Student: Which surface of this DUF2147 domain-containing protein from Pseudomonadota does the antibody Fv cover?

Target: MLPTTALADGFFGAWARGDGIARVKVERCGAQICMTDTYIRPDVTSEKVGDKVIFDVKPQPDGTLSGSAYDPQRDLRFSVVVTIAGDRMTTKGCVLAVVCKSESWTRIR

Starting design: VH: EVQLVESGGGLVQPGGSLRLSCAASGFTIRKNLIHWVRQAPGKGLEWVASIFALLDMTYYADSVKGRFTISADTSKNTAYLQMNSLRAEDTAVYYCARSVSKDDTSSFIAYWGQGTLVTVSS VL: DIQMTQSPSSLSASVGDRVTITCRASQSIGNYLAWYQQKPGKAPKLLIYSATSLQSGVPSRFSGSRSGTDFTLTISSLQPEDFATYYCQQPFLSDNDQATFGQGTKVEIK

Structure prediction before any mutation:
Amino acid sequence: MLPTTALADGFFGAWARGDGIARVKVERCGAQICMTDTYIRPDVTSEKVGDKVIFDVKPQPDGTLSGSAYDPQRDLRFSVVVTIAGDRMTTKGCVLAVVCKSESWTRIR
Amino acid sequence: EVQLVESGGGLVQPGGSLRLSCAASGFTIRKNLIHWVRQAPGKGLEWVASIFALLDMTYYADSVKGRFTISADTSKNTAYLQMNSLRAEDTAVYYCARSVSKDDTSSFIAYWGQGTLVTVSS
Amino acid sequence: DIQMTQSPSSLSASVGDRVTITCRASQSIGNYLAWYQQKPGKAPKLLIYSATSLQSGVPSRFSGSRSGTDFTLTISSLQPEDFATYYCQQPFLSDNDQATFGQGTKVEIK
């Protein structure tokens, strides 16, 4: 359809987090986008399958997706930038504007 | 009212250890950026460490890495600074501090405790 | 590492004087700069944040400005309660894993 829809399509699908702990599915949930844990390494107790992060992001001129995300488990809202290059993804989340964490992801089928 | 109260300072010999506490009231430390800042007698301010407890993210000045550990107990609404292998140059008043707001101003410190004195001397 | 060079280290001034204190960052820090006032035996007090923004409850005689990596705190008409030590700070930024204070400027009665 339009470029905005096509950019968001790259975000959808299954992803493995670079730390080897989590795999997620990214899909539309109502008007928003949900990233849901589908696998958590058995020795990890800080996350569980079904944990969810809700994204409210829009395409940007530089080819990224940016906006906000909400983590219901922690009741935490943060800014986020999603960068996708083929089968690789980087998510950078910032709380308080200046406390940031980046994650690398690899697409799973 | 936002308050931060430090405790645990005192006299210690070089190579010794102390644990400082920062009891917070009027806000919860869990979602706030908490800092330790020190000031040697007659000297300027020096940032020491920061914590964002909700995500267990900690940061240290190079001068204290490997010797100091910042932590928080969110159930007690208290931050800590564990200081090991103390040196004479660690002698200072240690302030616990909190950043201003939840937005792009959040790294600026607006709330300070009254400080606790640590003296490292033979 | 970012260095903050503050000048002068001290100055003498009279009530009513215009006082200017400068702080130079060794590299670009945008508007991530704060000014603090500290009186003897007291914790620092935030005056200016984001280089130019006046903190709530701070008198309007205080102002901050920026030109590139040069930052200025101005007291337009010095009052008796303004005799103190002033610090600039590049605040904590997780991307830089640091925060840095200037050396301080002591403002004394002439």

Tutor: Mostly strands: a greasy stretch from target V95 to C100, the nearby R74, D75 and L76, and K92. Numbering is sequential along each chain. Structures and binding effects here are computed from modelled interfaces, not measured.

Student: The first step is heavy-chain R30W, L33S and K102Y. R30 grazes target R74, L33 packs against target V99, and K102 has no stable contact. Do they reduce affinity?

Tutor: Yes, predicted affinity falls sharply, and no reliable pose emerges. Losing leucine's cover over V99 may matter, but the edits can't be separated. We keep the starting design.

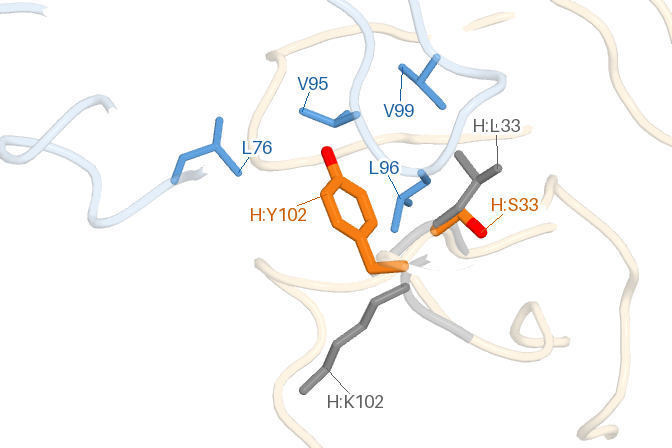
Heavy-chain K102Y and L33S overlaid on the earlier pose near target L76, V95, L96 and V99, with old side chains gray, new ones orange and target residues blue. Each close-up shows one of several predicted models, with close polar atoms joined by dashes; some don't hold up in repeat predictions, and the text doesn't count them.

Student: Next are heavy-chain T58R and S101T with light-chain Q98H. Only S101 reaches the target, brushing L96. Is recognition compromised?

Tutor: No, predicted recognition improves, and all three carry forward. T101 packs against target L96 and hydrogen-bonds to its backbone, while the other two still lack steady contacts. Threonine's added methyl plausibly suits that leucine, though contacts also shift elsewhere.

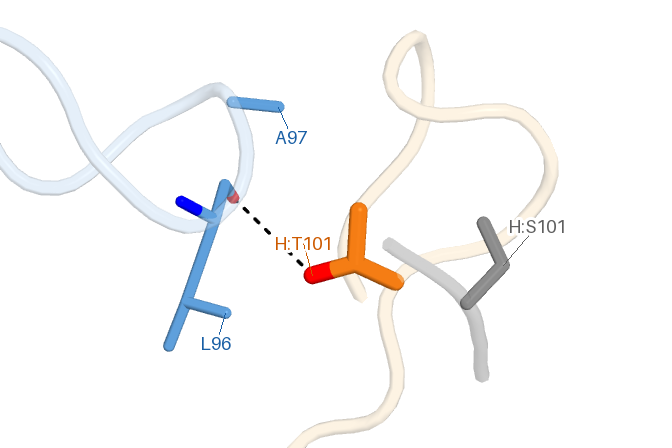
Heavy-chain S101T beside target L96 and A97.

Student: Light-chain Y32 rests on target A97 and V98. Would Y32W make a stronger or weaker binder?

Tutor: Neither; it is predicted to be comparable. Tryptophan covers the same residues, so its larger ring apparently adds nothing. Tyrosine stays.

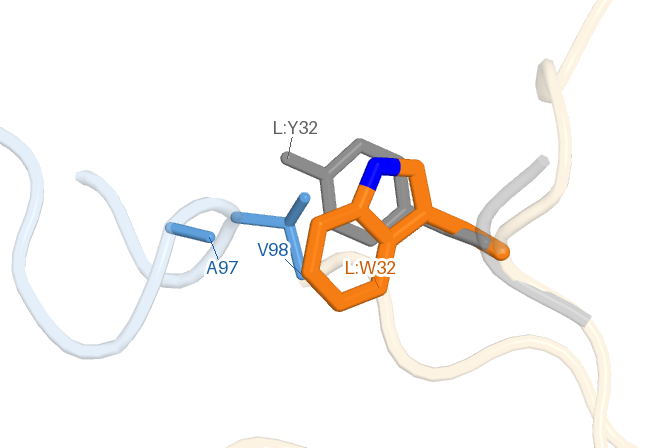
Light-chain Y32W beside target A97 and V98.

Student: Rate heavy-chain L54N with light-chain F92L and L93H. L54 packs against target R74 and L76, and F92 against target V98. L93 contacts target V99 and pairs its backbone with V98 and C100.

Tutor: The set hurts predicted binding and is dropped. N54 keeps target L76 and adds hydrogen bonds to R74, but both new light-chain residues merely skim V98. Their lost grip probably outweighs that gain.

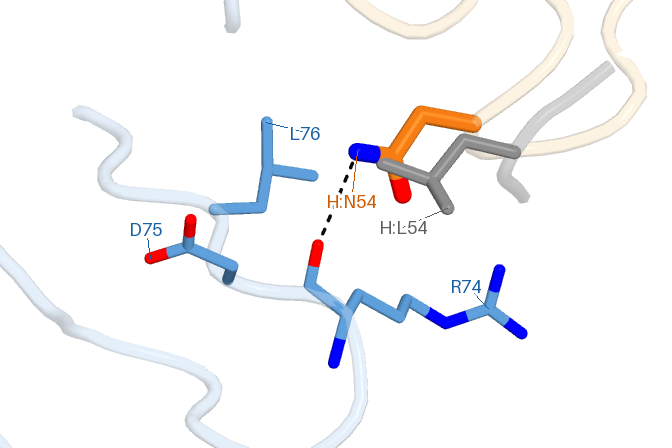
Heavy-chain L54N beside target R74, D75 and L76.

Student: Before I order light-chain Y32F and S94L, do they hurt binding? Y32 covers target A97 and V98, and S94 now leans on target C100.

Tutor: Yes, modelled binding suffers, so neither is kept. F32 loses steady contact, and L94 only brushes the target. Leucine may be too bulky so near the strand.

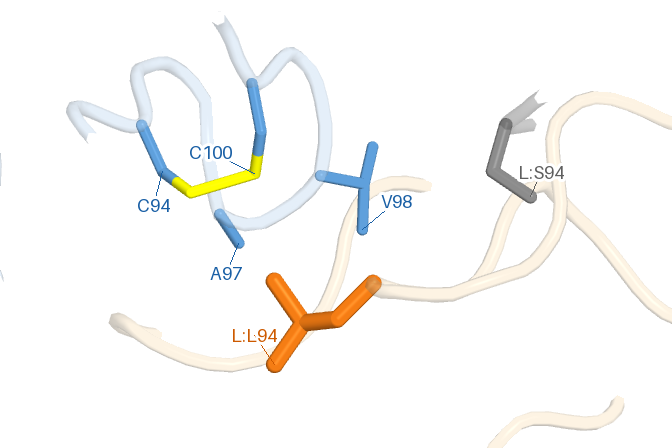
Light-chain S94L near target C94, A97, V98 and C100, with the old binder overlaid on the new pose.

Student: Tighter or looser after heavy-chain L33G and Y59W with light-chain Y32F? L33 and Y59 meet target V99, Y59 also hydrogen-bonds to target C100's backbone, and Y32 covers target A97 and V98.

Tutor: Much looser by prediction, without a trustworthy pose, so we discard them. Disturbing two partners of V99 together is a plausible cause.

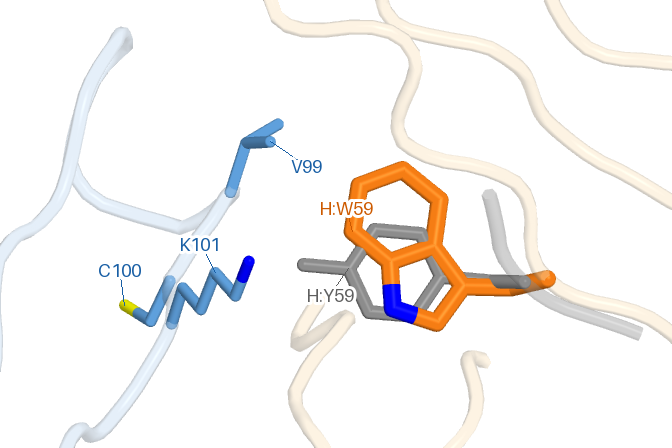
Heavy-chain Y59W near target V99, C100 and K101.

Student: Does light-chain Y32F alone, at that A97 and V98 contact on the target, reduce affinity?

Tutor: No, predicted affinity is about the same, and the best design so far stands. Phenylalanine keeps both contacts, so the hydroxyl seems dispensable. That points toward its companion edits in the previous two steps.

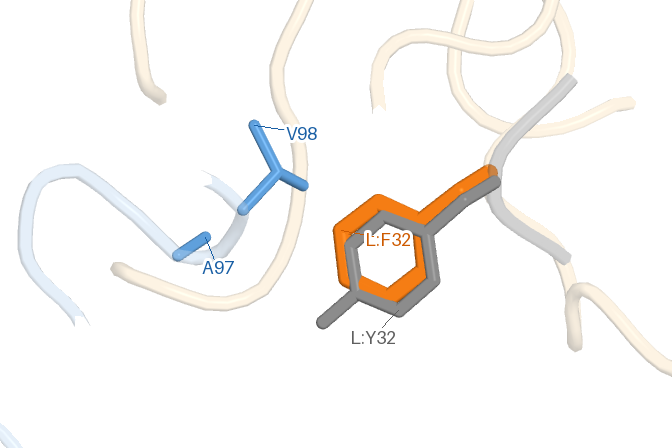
Light-chain Y32F beside target A97 and V98.

Student: Does light-chain Y32R, replacing the ring on target A97 and V98, compromise recognition?

Tutor: No, modelled recognition improves, giving a new best design so far. Arginine has no steady target contact, but light-chain L93 packs against target V98, and light-chain S94 regains backbone pairing with it. Perhaps removing the ring lets their loop settle; the contacts don't fully explain the gain.

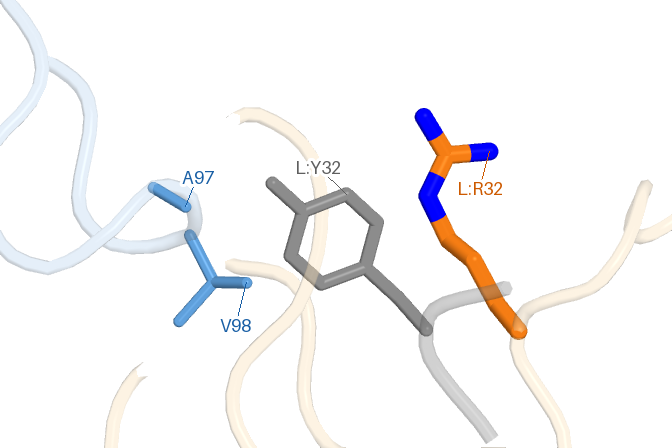
Light-chain Y32R near target A97 and V98.

Student: Stronger or weaker with heavy-chain L54Q, L55I and D104A? Both leucines lie against target R74 and L76, while D104 grazes target A97.

Tutor: Far weaker in the predictions, so none is retained. Q54 only skims the target, I55 keeps just L76, and A104 still grazes A97. Heavy-chain K31 loses its hydrogen bond to target D75's backbone, suggesting that this whole patch loosens.

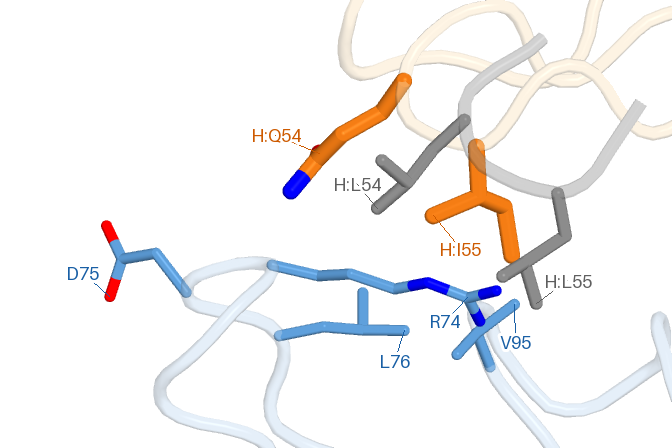
Heavy-chain L54Q and L55I near target R74, D75, L76 and V95.

Student: Light-chain S94 now hydrogen-bonds to the backbone of target V98 and C100 and packs against V99. Does S94T help or hurt?

Tutor: It hurts predicted binding badly, so serine stays. Threonine loses those bonds and hardly reaches target C100, while heavy-chain T101 loses its bond to target L96. Even one extra methyl seems to crowd the strand pairing.

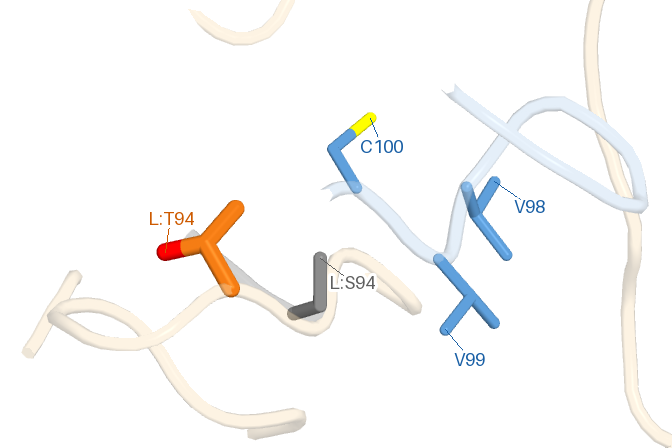
Light-chain S94T near target V98, V99 and C100.

Student: Would ordering heavy-chain N32D with light-chain S94I cost me binding? N32 brushes target L96, and S94 makes those same backbone bonds.

Tutor: Yes, computed binding drops steeply, and we drop the pair. D32 still brushes L96; I94 packs against target C100 without the hydrogen bonds. That fits a need for serine, though the added charge could contribute.

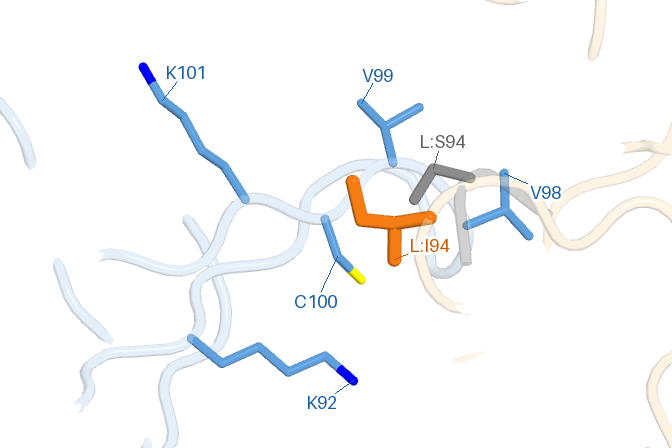
Light-chain S94I near target K92, V98, V99, C100 and K101.

Student: Tighter or looser after heavy-chain F52W and Y59F? F52 sits against target V95, L96 and V99, while Y59 now only grazes target V99 and C100.

Tutor: Predicted to be far looser, with no dependable pose, so both are set aside. Tryptophan may overfill the hydrophobic site, but the lost tyrosine hydroxyl isn't ruled out.

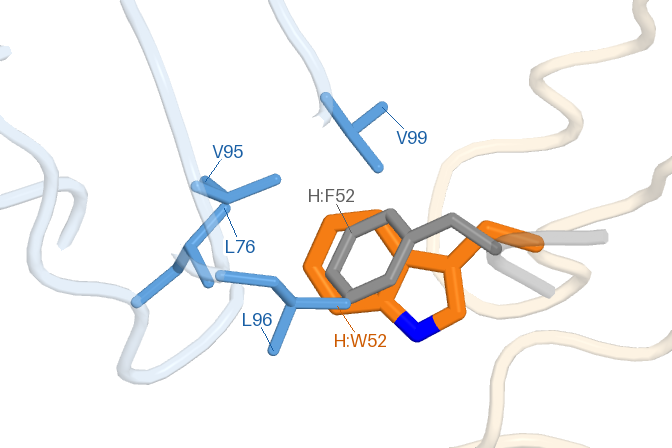
Heavy-chain F52W near target L76, V95, L96 and V99.

Student: Do heavy-chain L33Q and F52S reduce affinity? Both original residues contact target V99, and F52 also covers V95 and L96.

Tutor: Yes, expected affinity falls greatly, again with no credible pose. Polar replacements probably leave that greasy stretch poorly covered. The originals stay.

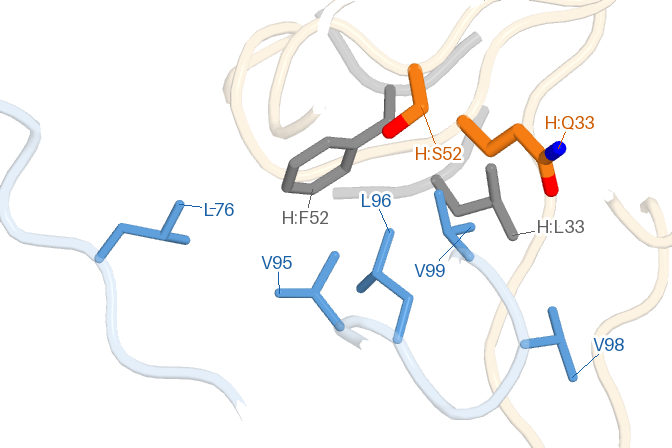
Heavy-chain F52S and L33Q near target L76, V95, L96, V98 and V99.

Student: Do heavy-chain L54A and K102L compromise recognition? L54 packs against target R74 and L76; K102 has no lasting contact.

Tutor: No, predicted recognition improves, and both are kept. A54 retains target L76, and L102 still lacks steady contact. Heavy-chain R30 hydrogen-bonds to target R74's backbone, and heavy-chain K31 packs against target D75 and L76. Alanine may let them approach, though neither edit is isolated.

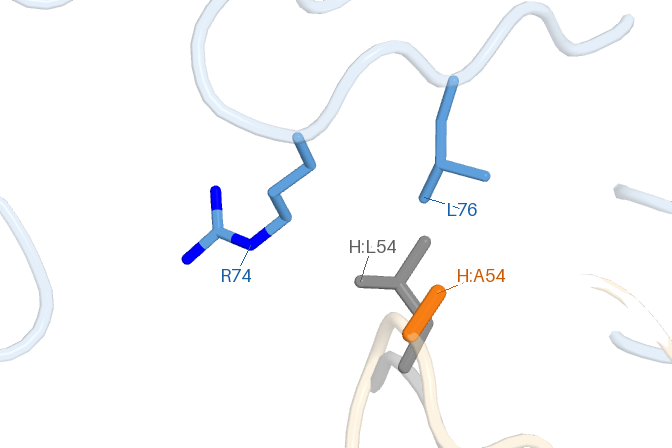
Heavy-chain L54A beside target R74 and L76.

Student: Which design is best overall?

Tutor: That one, with heavy-chain L54A, T58R, S101T and K102L and light-chain Y32R and Q98H. Its interface is confidently modelled, and its predicted binding far exceeds the start's.

Final design: VH: EVQLVESGGGLVQPGGSLRLSCAASGFTIRKNLIHWVRQAPGKGLEWVASIFAALDMRYYADSVKGRFTISADTSKNTAYLQMNSLRAEDTAVYYCARSVTLDDTSSFIAYWGQGTLVTVSS VL: DIQMTQSPSSLSASVGDRVTITCRASQSIGNRLAWYQQKPGKAPKLLIYSATSLQSGVPSRFSGSRSGTDFTLTISSLQPEDFATYYCQQPFLSDNDHATFGQGTKVEIK

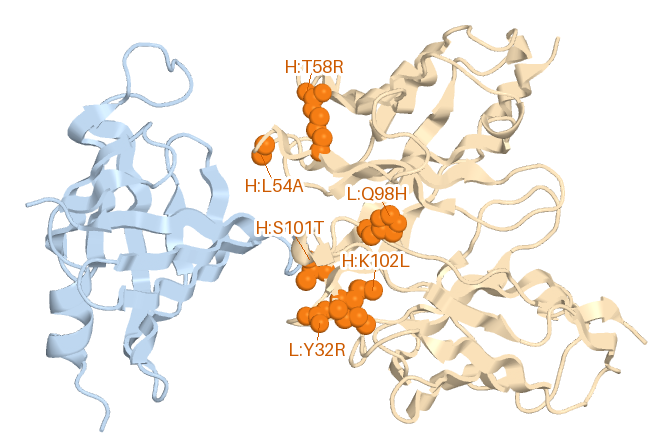
The final complex, target pale blue and binder pale orange, with side chains that differ from the start as orange spheres.

Student: So what does this target want?

Tutor: The predictions favor hydrophobic cover for target L76, V95, L96 and V99, supplied by heavy-chain L33, F52, L55 and M57, with light-chain L93 on target V98. They favor small hydroxyl-bearing residues against exposed backbone: light-chain S94 at target V98 and C100, and heavy-chain T101 and S107 at target L96. Salt bridges join heavy-chain K31 to target D75 and light-chain D95 to target K92.

Light-chain position 32 needs no ring and fares best with arginine among those tried, while alanine suffices at heavy-chain 54. Avoid enlarging light-chain S94, and be wary of replacing heavy-chain L33 or F52, although that evidence comes only from combined edits.